# Shaping a nanobody against a substrate-binding domain protein

The target was an ABC-type glycine betaine transport system substrate-binding domain-containing protein from Enterobacterales.

Target sequence: MRLTSRLLGLLSATLLFTASVHAAPLILATKSFTEQHILSALTVQYLQKKGFQVQPQTNIATVISRNAMINKQVDMTWEYTGTSLIIFNHIKERMTPEQSYETVKRLDAKHGLVWLKPADMNNTYAFAMQRKRAEDEHINTMTF

The site combined helix residues (Val63, Ile64, Asn67, Ala68, Asn71, Arg133), strand residues (Ile27, Gln55, Gln57) and loops spanning Ala24 to Pro25, Asn59 to Ala61 and Lys72 to Asp75. The binder was a nanobody (VHH) of 112 residues.

Starting sequence: EVQLVESGGGLVQAGGSLRLSCVASGIITSNNLMAWYRQPPGNERDWVATIMSSLTEYADSVKGRFTVSRDNAKNTLYLQMNSLEPEDTATYYCWDFRRRIWGQGTLVTVSS

Predicted starting complex, target first:
């Protein structure tokens, strides 16, 4: 009758050790205007239903959001493809929305960013993520 | 493991001033995105201010009264709070976006 108390102690320690693993929250940069707040709320709700912890951060301006994503301080944002094409990648040629999206997607990959477009949105506004974080969380598509 | 420790909270009368500090146990640099949040008693944690390099942003409720700054040589983030109002009563937290960590918080109470 000396085995039962030691066995319970080992099981308790094992359960405590395995219960402490969880993923860090996804940081969503949100600009100050109404469309951004709506998209942010939808994105938070969608990702929470998928089991992610999401921390939205409001009032992150365009330049801060870009630099923070490149240096892994922010994970994701909604952005105009034209902003990335013209402001960040310095492309002055006019393009169709589809050409802009595909060009930005290719160019921004060099900075460790991935672009995801929801199937029912046009190509002028899309979702951008830090690549390392998207890969680690297995986020390849966004379907709202 | 890096920690953030807030200090400088306390009891102050309306119209008064306080300066909060957030000391990091590791190095912070100018491109480190950092923020102040506050949690009023019985409420959710609200954003107050954000700093990256020389760029700052403020919640509308604190704009013109609060100033966020940092001293990278001291690994310290500051929040200068002037013209304090009773609705500024909260526990104030710093947040490091690079490390994804919160401080423990410092309580500010503004009396009428």
């Amino acid at each position: 009758m000396r085995l039962t108390s030691r066995l319970l102690g080992l099981l308790s320690a094992t359960l405590l050790f395995t219960a402490s693993v969880h993923a860090a929250p996804l940081i969503l940069a949100t600009k100050s205007f109404t469309e951004q707040h709506i998209l942010s709320a939808l994105t938070v709700q969608y990702l929470q239903k998928k089991g992610f912890q999401v921390q939205p951060q409001t009032n992150i301006a365009t330049v801060i959001s870009r630099n923070a994503m490149i240096n892994k301080q922010v994970d994701m944002t909604w952005e105009y493809t034209g902003t990335s094409l013209i402001i960040f990648n310095h492309i002055k040629e006019r393009m169709t929305p589809e050409q802009s999206y595909e060009t930005v997607k290719r160019l921004d990959a060099k900075h460790g960013l991935v672009w995801l477009k929801p199937a029912d949105m046009n190509n002028t506004y899309a979702f951008a993520m830090q690549r390392k974080r998207a890969e680690d969380e297995h986020i390849n598509t966004m379907t709202f | 493991e890096v920690q953030l420790v807030e200090s400088g909270g306390g009891l102050v009368q309306a119209g008064g001033s306080l300066r909060l500090s957030c000391v990091a146990s590791g190095i912070i640099t100018s491109n480190n995105l950092m923020a102040w949040y506050r949690q009023p008693p019985g409420n959710e944690r609200d954003w107050v201010a954000t700093i990256m390099s020389s760029l700052t942003e403020y919640a509308d409720s604190v704009k013109g009264r609060f100033t966020v700054s940092r001293d990278n040589a001291k690994n310290t983030l500051y929040l200068q709070m002037n013209s304090l109002e009773p609705e500024d009563t909260a526990t104030y937290y710093c947040w490091d976006f690079r490390r994804r960590i919160w401080g423990q918080g410092t309580l500010v109470t503004v009396s009428s």

Numbering ran sequentially along each chain, without an antibody scheme. Each design changed the parent sequence, meaning the best binder up to that point. All structures and binding effects came from computation, not from experiment.

## 1. p.Glu57Gly

Binder Glu57, in CDR2, only grazed target Asn59 and Ala61. Introduced into the parent sequence, p.Glu57Gly produced a large loss in predicted binding and was discarded. No reliable bound arrangement emerged. Such light contacts did not explain the loss, although glycine may have made the backbone too flexible.

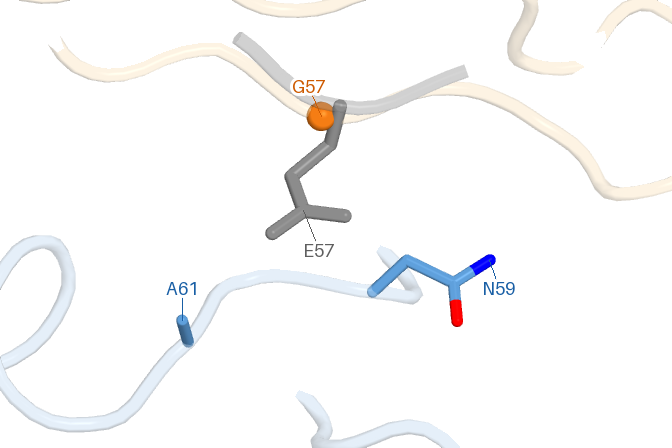
The p.Glu57Gly change, old side chain in gray and new residue in orange, beside target Asn59 and Ala61 in blue. Dashes in these pictures mark polar contacts in a single prediction; the description keeps to bonds found in a majority of the models.

## 2. p.Arg100Lys

Binder Arg100, in CDR3, formed a salt bridge with target Asp75, hydrogen-bonded to the backbone of Pro25 and Lys72, and rested against Ile27, near the like-charged Arg133. Modeling suggested that, upon p.Arg100Lys, the binder lost much of its affinity, so arginine stayed.

The variant could not be placed with confidence. Positive charge alone was apparently insufficient: arginine's flat guanidinium group donates hydrogen bonds across a span that lysine's amine cannot cover.

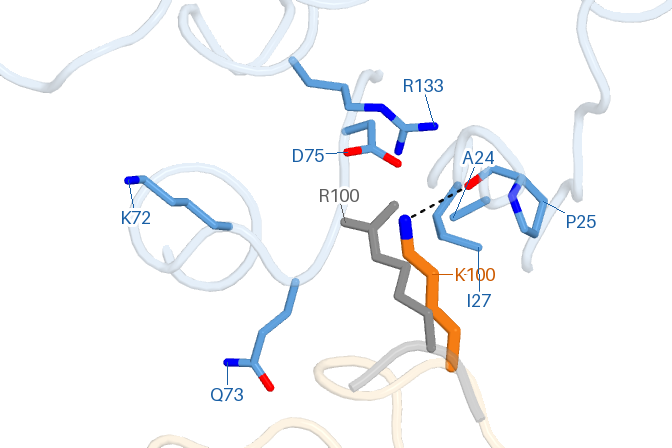
The p.Arg100Lys change among target Pro25, Ile27, Lys72, Asp75 and Arg133.

## 3. p.Arg98Asn + p.Arg100Ala

In CDR3, binder Arg98 lay against target Gln73, while Arg100 engaged target Asp75 and the nearby backbone. Applied together, p.Arg98Asn + p.Arg100Ala yielded a far looser predicted binder and were dropped. The modelled complex was uncertain. Removing the Arg100 network could have sufficed, but the effects were not separable.

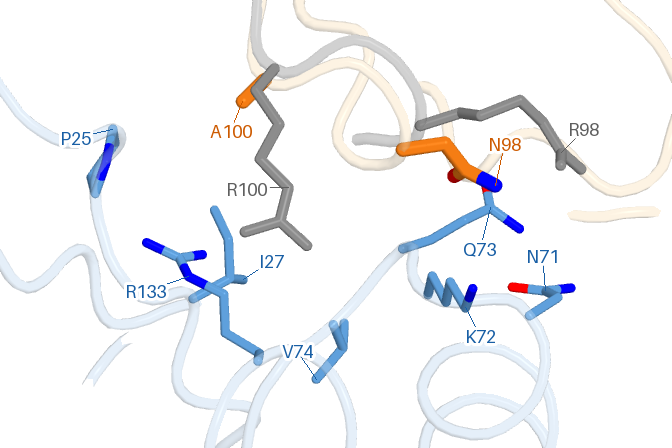
The p.Arg98Asn + p.Arg100Ala variant laid onto the parent pose, near target Pro25, Ile27, Lys72 and Gln73.

## 4. p.Glu57Arg + p.Arg100Ile

This variant reversed the charge of binder Glu57, at the edge of target Asn59 and Ala61, and put isoleucine in place of Arg100, the partner of target Asp75. It was predicted to be much the weaker binder and was not kept. No convincing pose was found. Isoleucine offered neither charge nor side-chain hydrogen bonds, a likely cost whatever Arg57 contributed.

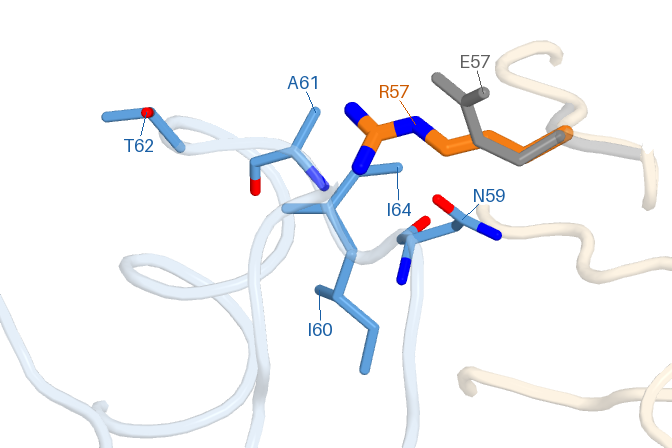
The p.Glu57Arg change, overlaid on the parent pose, beside target Asn59, Ala61 and Ile64.

## 5. p.Asn31Leu + p.Arg100His

Binder Asn31, in CDR1, made a backbone hydrogen bond to target Gln73, and Arg100 linked target Pro25, Lys72 and Asp75. In the predictions, the p.Asn31Leu + p.Arg100His form performed far worse than the parent sequence, which was retained. Its placement was unresolved. Histidine, shorter and mostly neutral, probably could not stand in for arginine, though Leu31 may also have mattered.

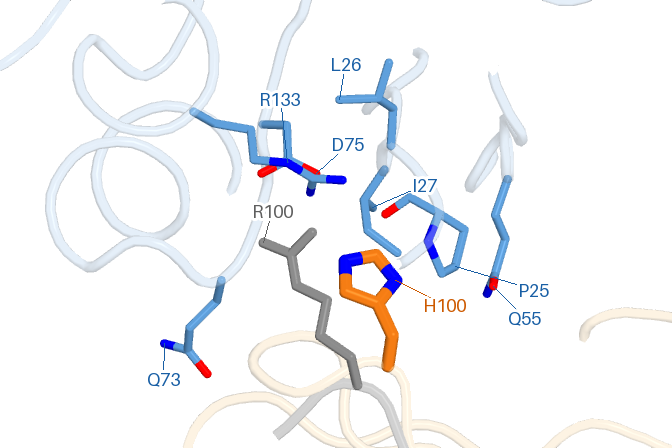
The p.Arg100His change, overlaid on the parent pose, with target Pro25, Ile27, Asp75 and Arg133.

## 6. p.Arg98Tyr

Here binder Arg98, which leaned on target Gln73, was changed alone. The prediction flagged p.Arg98Tyr for a loss of affinity, and it was set aside. Tyr98 still touched Gln73, so the contacts gave no clear explanation. Arginine's charge or flexibility may have helped.

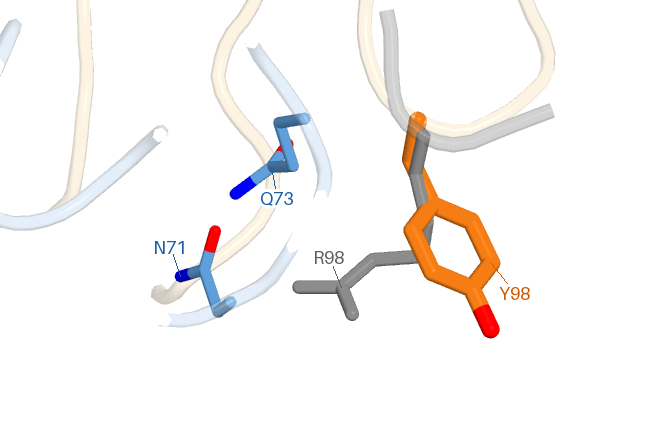
The p.Arg98Tyr change beside target Asn71 and Gln73.

## 7. p.Phe97Asn + p.Arg98Ser

Binder Phe97, in CDR3, sat against target Ile27, Gln57, Gln73 and Val74, and its neighbor Arg98 also met Gln73. Introducing p.Phe97Asn + p.Arg98Ser produced a large loss in computed binding, and neither change was kept. No dependable complex resulted. Small polar side chains plausibly covered this partly hydrophobic surface poorly.

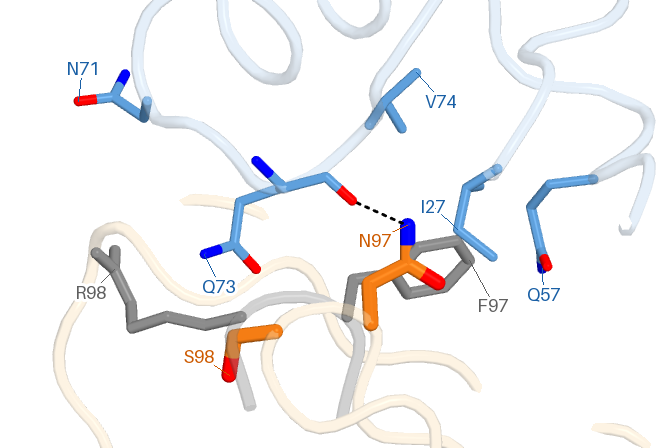
The p.Phe97Asn + p.Arg98Ser changes with target Ile27, Gln57, Gln73 and Val74.

## 8. p.Leu33Phe + p.Arg98Asp

Binder Leu33, in CDR1, touched target Ile64 and Gln73 and made a backbone hydrogen bond to the latter, which binder Arg98 also contacted. Modeling suggested that, upon p.Leu33Phe + p.Arg98Asp, affinity fell sharply, so the parent sequence stood. The binding geometry was uncertain. Added bulk at 33, reversed charge at 98, or both could have been responsible.

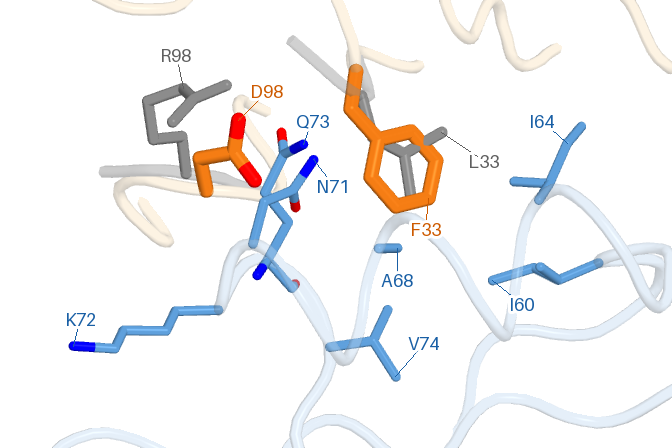
The p.Leu33Phe + p.Arg98Asp variant laid onto the parent pose, near target Ile60, Ile64 and Gln73.

## 9. p.Trp95Phe

Binder Trp95, in CDR3, rested against target Ile27 and Gln55. Applied to this binder, p.Trp95Phe yielded tighter predicted binding, and the design became the parent sequence.

Phe95 kept the Ile27 contact and gave up Gln55, while binder Phe97 newly reached target Ile60. The smaller ring may have let CDR3 settle more comfortably against these hydrophobic residues.

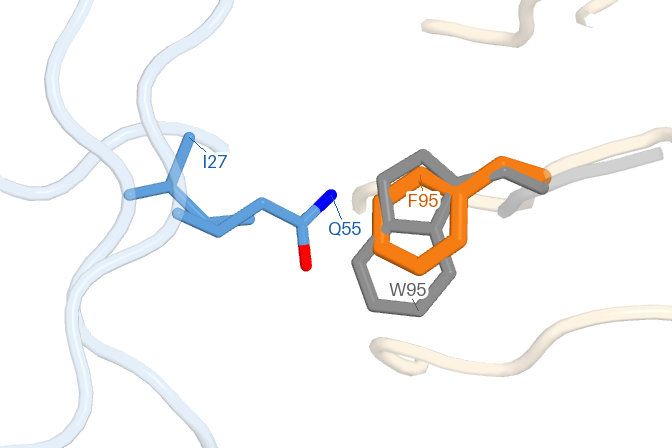
The p.Trp95Phe change beside target Ile27 and Gln55.

## 10. p.Tyr58Ile + p.Phe97Leu

Binder Tyr58, in CDR2, only brushed target Asn59, whereas Phe97 contacted target Ile27, Gln57, Ile60 and Gln73. The p.Tyr58Ile + p.Phe97Leu variant was built from the parent sequence carrying Phe95. It was predicted to be the stronger binder, and both changes were carried forward.

Ile58 made no lasting target contact, Leu97 kept only Gln57, and the pose shifted. Binder Asn31 and Met52 gained contact with target Asn71, and binder Leu55 with target Val63. In exchange, Asn31 lost its backbone hydrogen bond to target Gln73, Leu33 left target Ile64, and Phe95 left target Ile27.

The binder's arginines also changed jobs: Arg98 took over the network around target Asp75, while Arg100 moved to target Gln55 and Gln57. The gain probably reflected this overall reseating, and neither change could be credited alone.

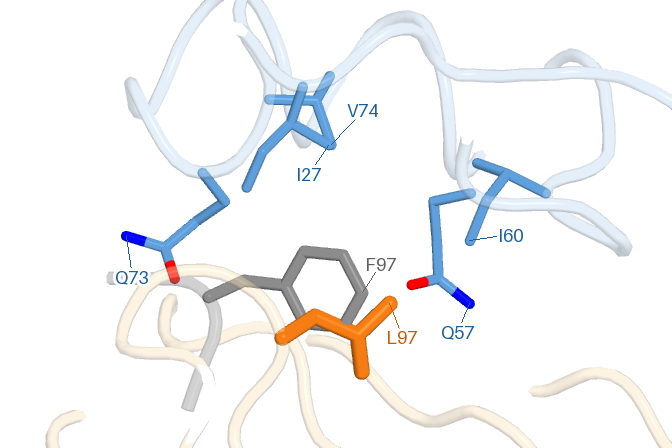
The p.Phe97Leu change among target Ile27, Gln57, Ile60, Gln73 and Val74.

## 11. p.Leu55Pro + p.Arg98Lys

Binder Leu55, in CDR2, lay along target Val63, Ile64 and Asn67. Binder Arg98 now salt-bridged target Asp75 near Arg133, hydrogen-bonded to the Pro25 and Lys72 backbone, and touched Ile27 and Gln73. The p.Leu55Pro + p.Arg98Lys form performed far worse in the predictions than the parent sequence and was dropped.

No trustworthy pose remained. Lysine may have been a poor match for this network, as in design 2, while proline could have distorted CDR2.

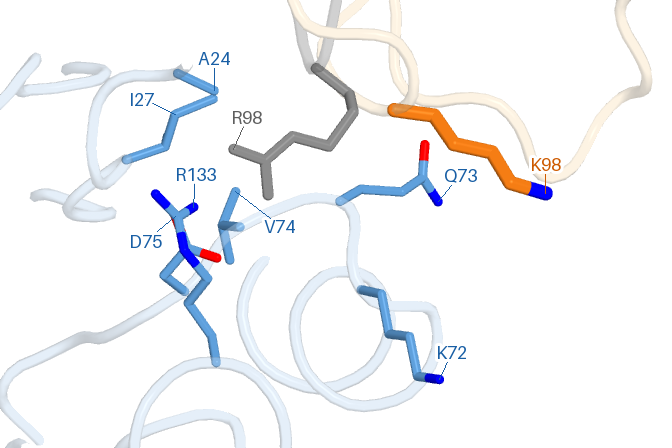
The p.Arg98Lys change with target Ile27, Lys72, Gln73, Asp75 and Arg133.

## 12. p.Ser53Gly + p.Leu97Phe

Binder Ser53, in CDR2, had no persistent target contact, and Leu97 touched target Gln57. The prediction flagged p.Ser53Gly + p.Leu97Phe for reduced affinity, so the parent sequence stayed.

The restored Phe97 contacted target Ile27, Gln57, Ile60, Gln73 and Val74. The pose shifted, recovering the contacts that binder residues 31, 33 and 95 had lost in design 10, but Asn31 no longer lay against target Asn71, and Met52 left target Ala68 and Asn71. This suggested that size at 97 steered the pose, and that richer local packing could cost contacts elsewhere. An effect of Gly53 was not excluded.

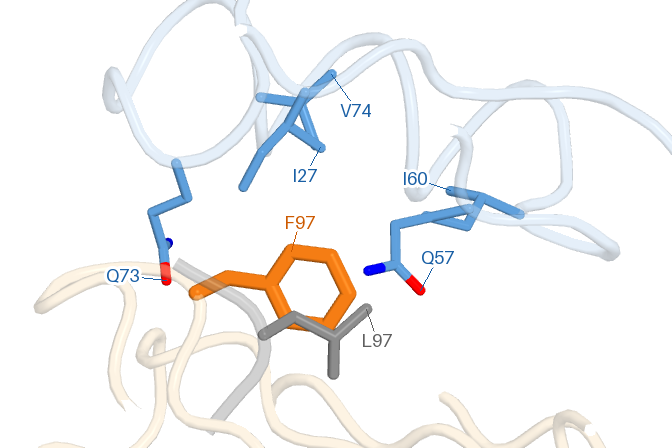
The p.Leu97Phe change among target Ile27, Gln57, Ile60, Gln73 and Val74.

## 13. p.Leu33Phe

Binder Leu33 held target Gln73 through packing and a backbone hydrogen bond. Introduced alone into the parent sequence, p.Leu33Phe produced a loss in predicted binding and was discarded.

Phe33 kept the hydrogen bond and reached target Ile60 and Ile64. Binder Asn31 regained its bond to target Gln73, and Arg100 engaged target Pro25. However, binder Leu55 lost target Asn67, and Arg98 lost target Ile27 and its bond to the Lys72 backbone. The larger ring seemingly won its contacts at the expense of more valuable ones.

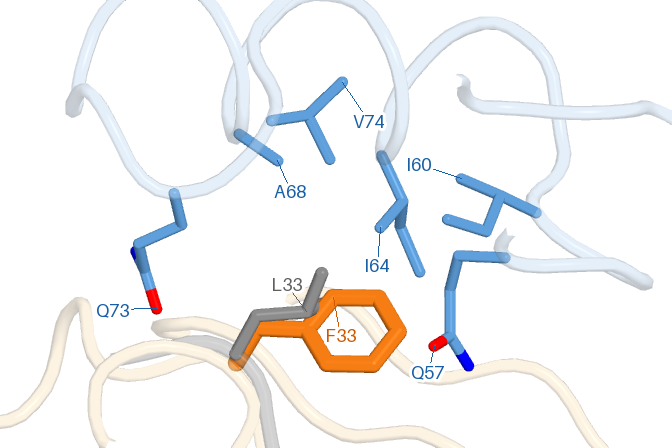
The p.Leu33Phe change beside target Ile60, Ile64 and Gln73.

## 14. p.Leu33Trp + p.Arg100Asn

Binder Leu33 adjoined target Gln73, while Arg100 lay against target Gln55 and hydrogen-bonded to Gln57. Modeling suggested that, upon p.Leu33Trp + p.Arg100Asn, the binder lost a great deal of affinity, and the pair was rejected. The complex was poorly defined. Tryptophan may have crowded the interface, and asparagine may have been too short to replace Arg100.

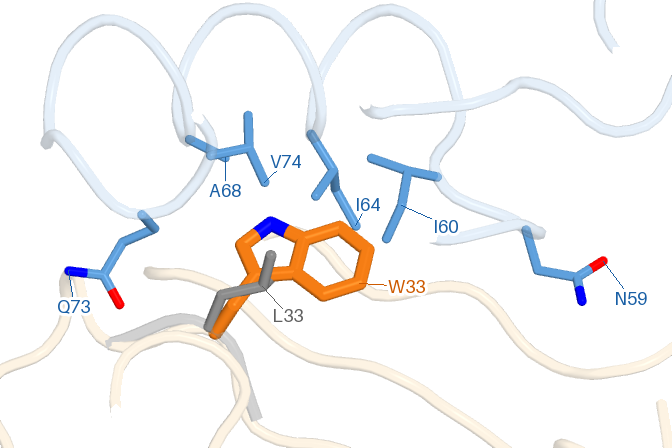
The p.Leu33Trp change, overlaid on the parent pose, near target Ile60, Ile64, Ala68 and Gln73.

## 15. p.Leu55Ile + p.Arg98Tyr

Binder Leu55 covered target Val63, Ile64 and Asn67, and Arg98 held the network around target Asp75. Applied together, p.Leu55Ile + p.Arg98Tyr yielded a much looser predicted binder and were not adopted.

Ile55 lost Asn67, and Tyr98 retained only its contact with target Gln73. The salt bridge and backbone hydrogen bonds were gone. That probably explained why the loss exceeded the one in design 6, where Arg98 had a smaller role, although Ile55 could have contributed.

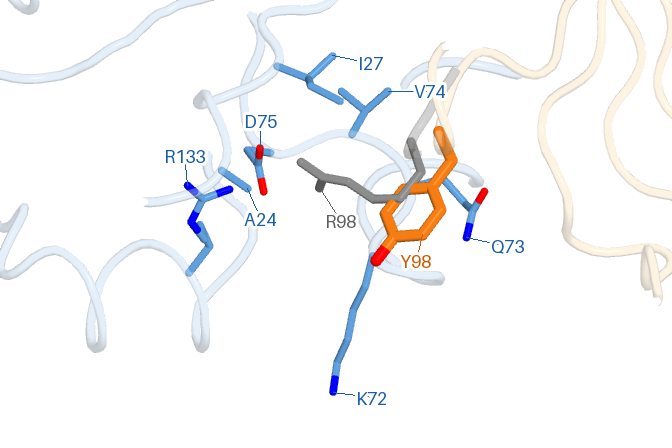
The p.Arg98Tyr change with target Ile27, Lys72, Gln73, Asp75 and Arg133.

## 16. p.Thr50Val

Binder Thr50, in CDR2, touched target Ile64. Built from the parent sequence, the p.Thr50Val variant was predicted to be by far the weaker binder, so threonine stayed. No clear binding mode emerged. The Ile64 contact did not explain this, since valine is similar in size and suits a hydrophobic partner. The hydroxyl may have supported the local structure.

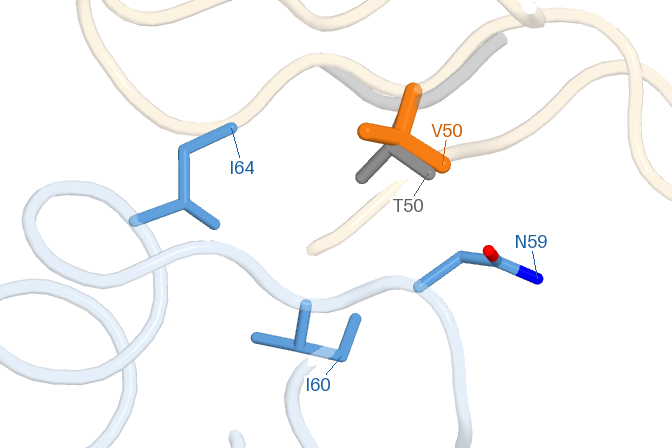
The p.Thr50Val change, overlaid on the parent pose, beside target Asn59, Ile60 and Ile64.

## 17. p.Leu33Tyr + p.Leu97Ile

Binder Leu33 and Leu97 met target Gln73 and Gln57, respectively. The p.Leu33Tyr + p.Leu97Ile form was predicted to perform far worse than the parent sequence and was dropped. It could not be positioned reliably. An aromatic ring at 33 was again a plausible burden, and isoleucine's branch near the backbone may have fitted poorly at 97.

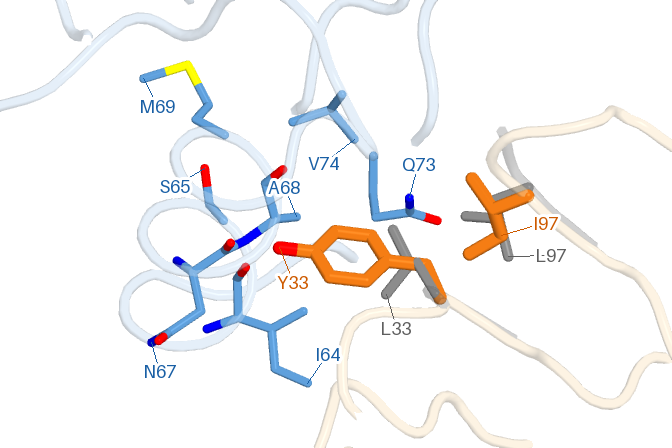
The p.Leu33Tyr + p.Leu97Ile variant laid onto the parent pose, near target Ile64, Ala68, Gln73 and Val74.

## What the predictions favored

The best was design 10, carrying p.Tyr58Ile + p.Trp95Phe + p.Phe97Leu. It was predicted to be far better than the start, with a confidently modelled interface.

Final sequence: EVQLVESGGGLVQAGGSLRLSCVASGIITSNNLMAWYRQPPGNERDWVATIMSSLTEIADSVKGRFTVSRDNAKNTLYLQMNSLEPEDTATYYCFDLRRRIWGQGTLVTVSS

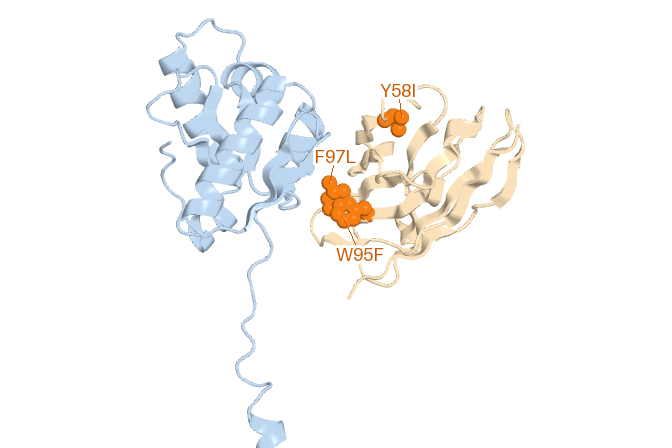
The whole final complex, target in pale blue and binder in pale orange, with the side chains changed from the start as orange spheres.

The predictions favored a binder arginine that paired with target Asp75 and hydrogen-bonded to the Pro25 and Lys72 backbone. Arg100 filled that role first and Arg98 later, when Arg100 moved to target Gln55 and Gln57. Every design replacing either arginine fared worse, even with lysine.

They also favored moderate hydrophobic size in the binder: phenylalanine over tryptophan at 95, leucine at 33 against target Gln73, and leucine at 97, introduced together with Ile58. Binder Asn31, Thr50, Met52, Leu55 and Glu57 covered the target from Ala61 to Asn71, while framework Tyr37 and Trp47 met target Gln57 and Asn59. Of these, only Thr50 and Glu57 were changed singly, and both were preferred to their replacements.

The changes to avoid were aromatic rings at 33, valine at 50, glycine at 57, and anything that removed the arginine from target Asp75.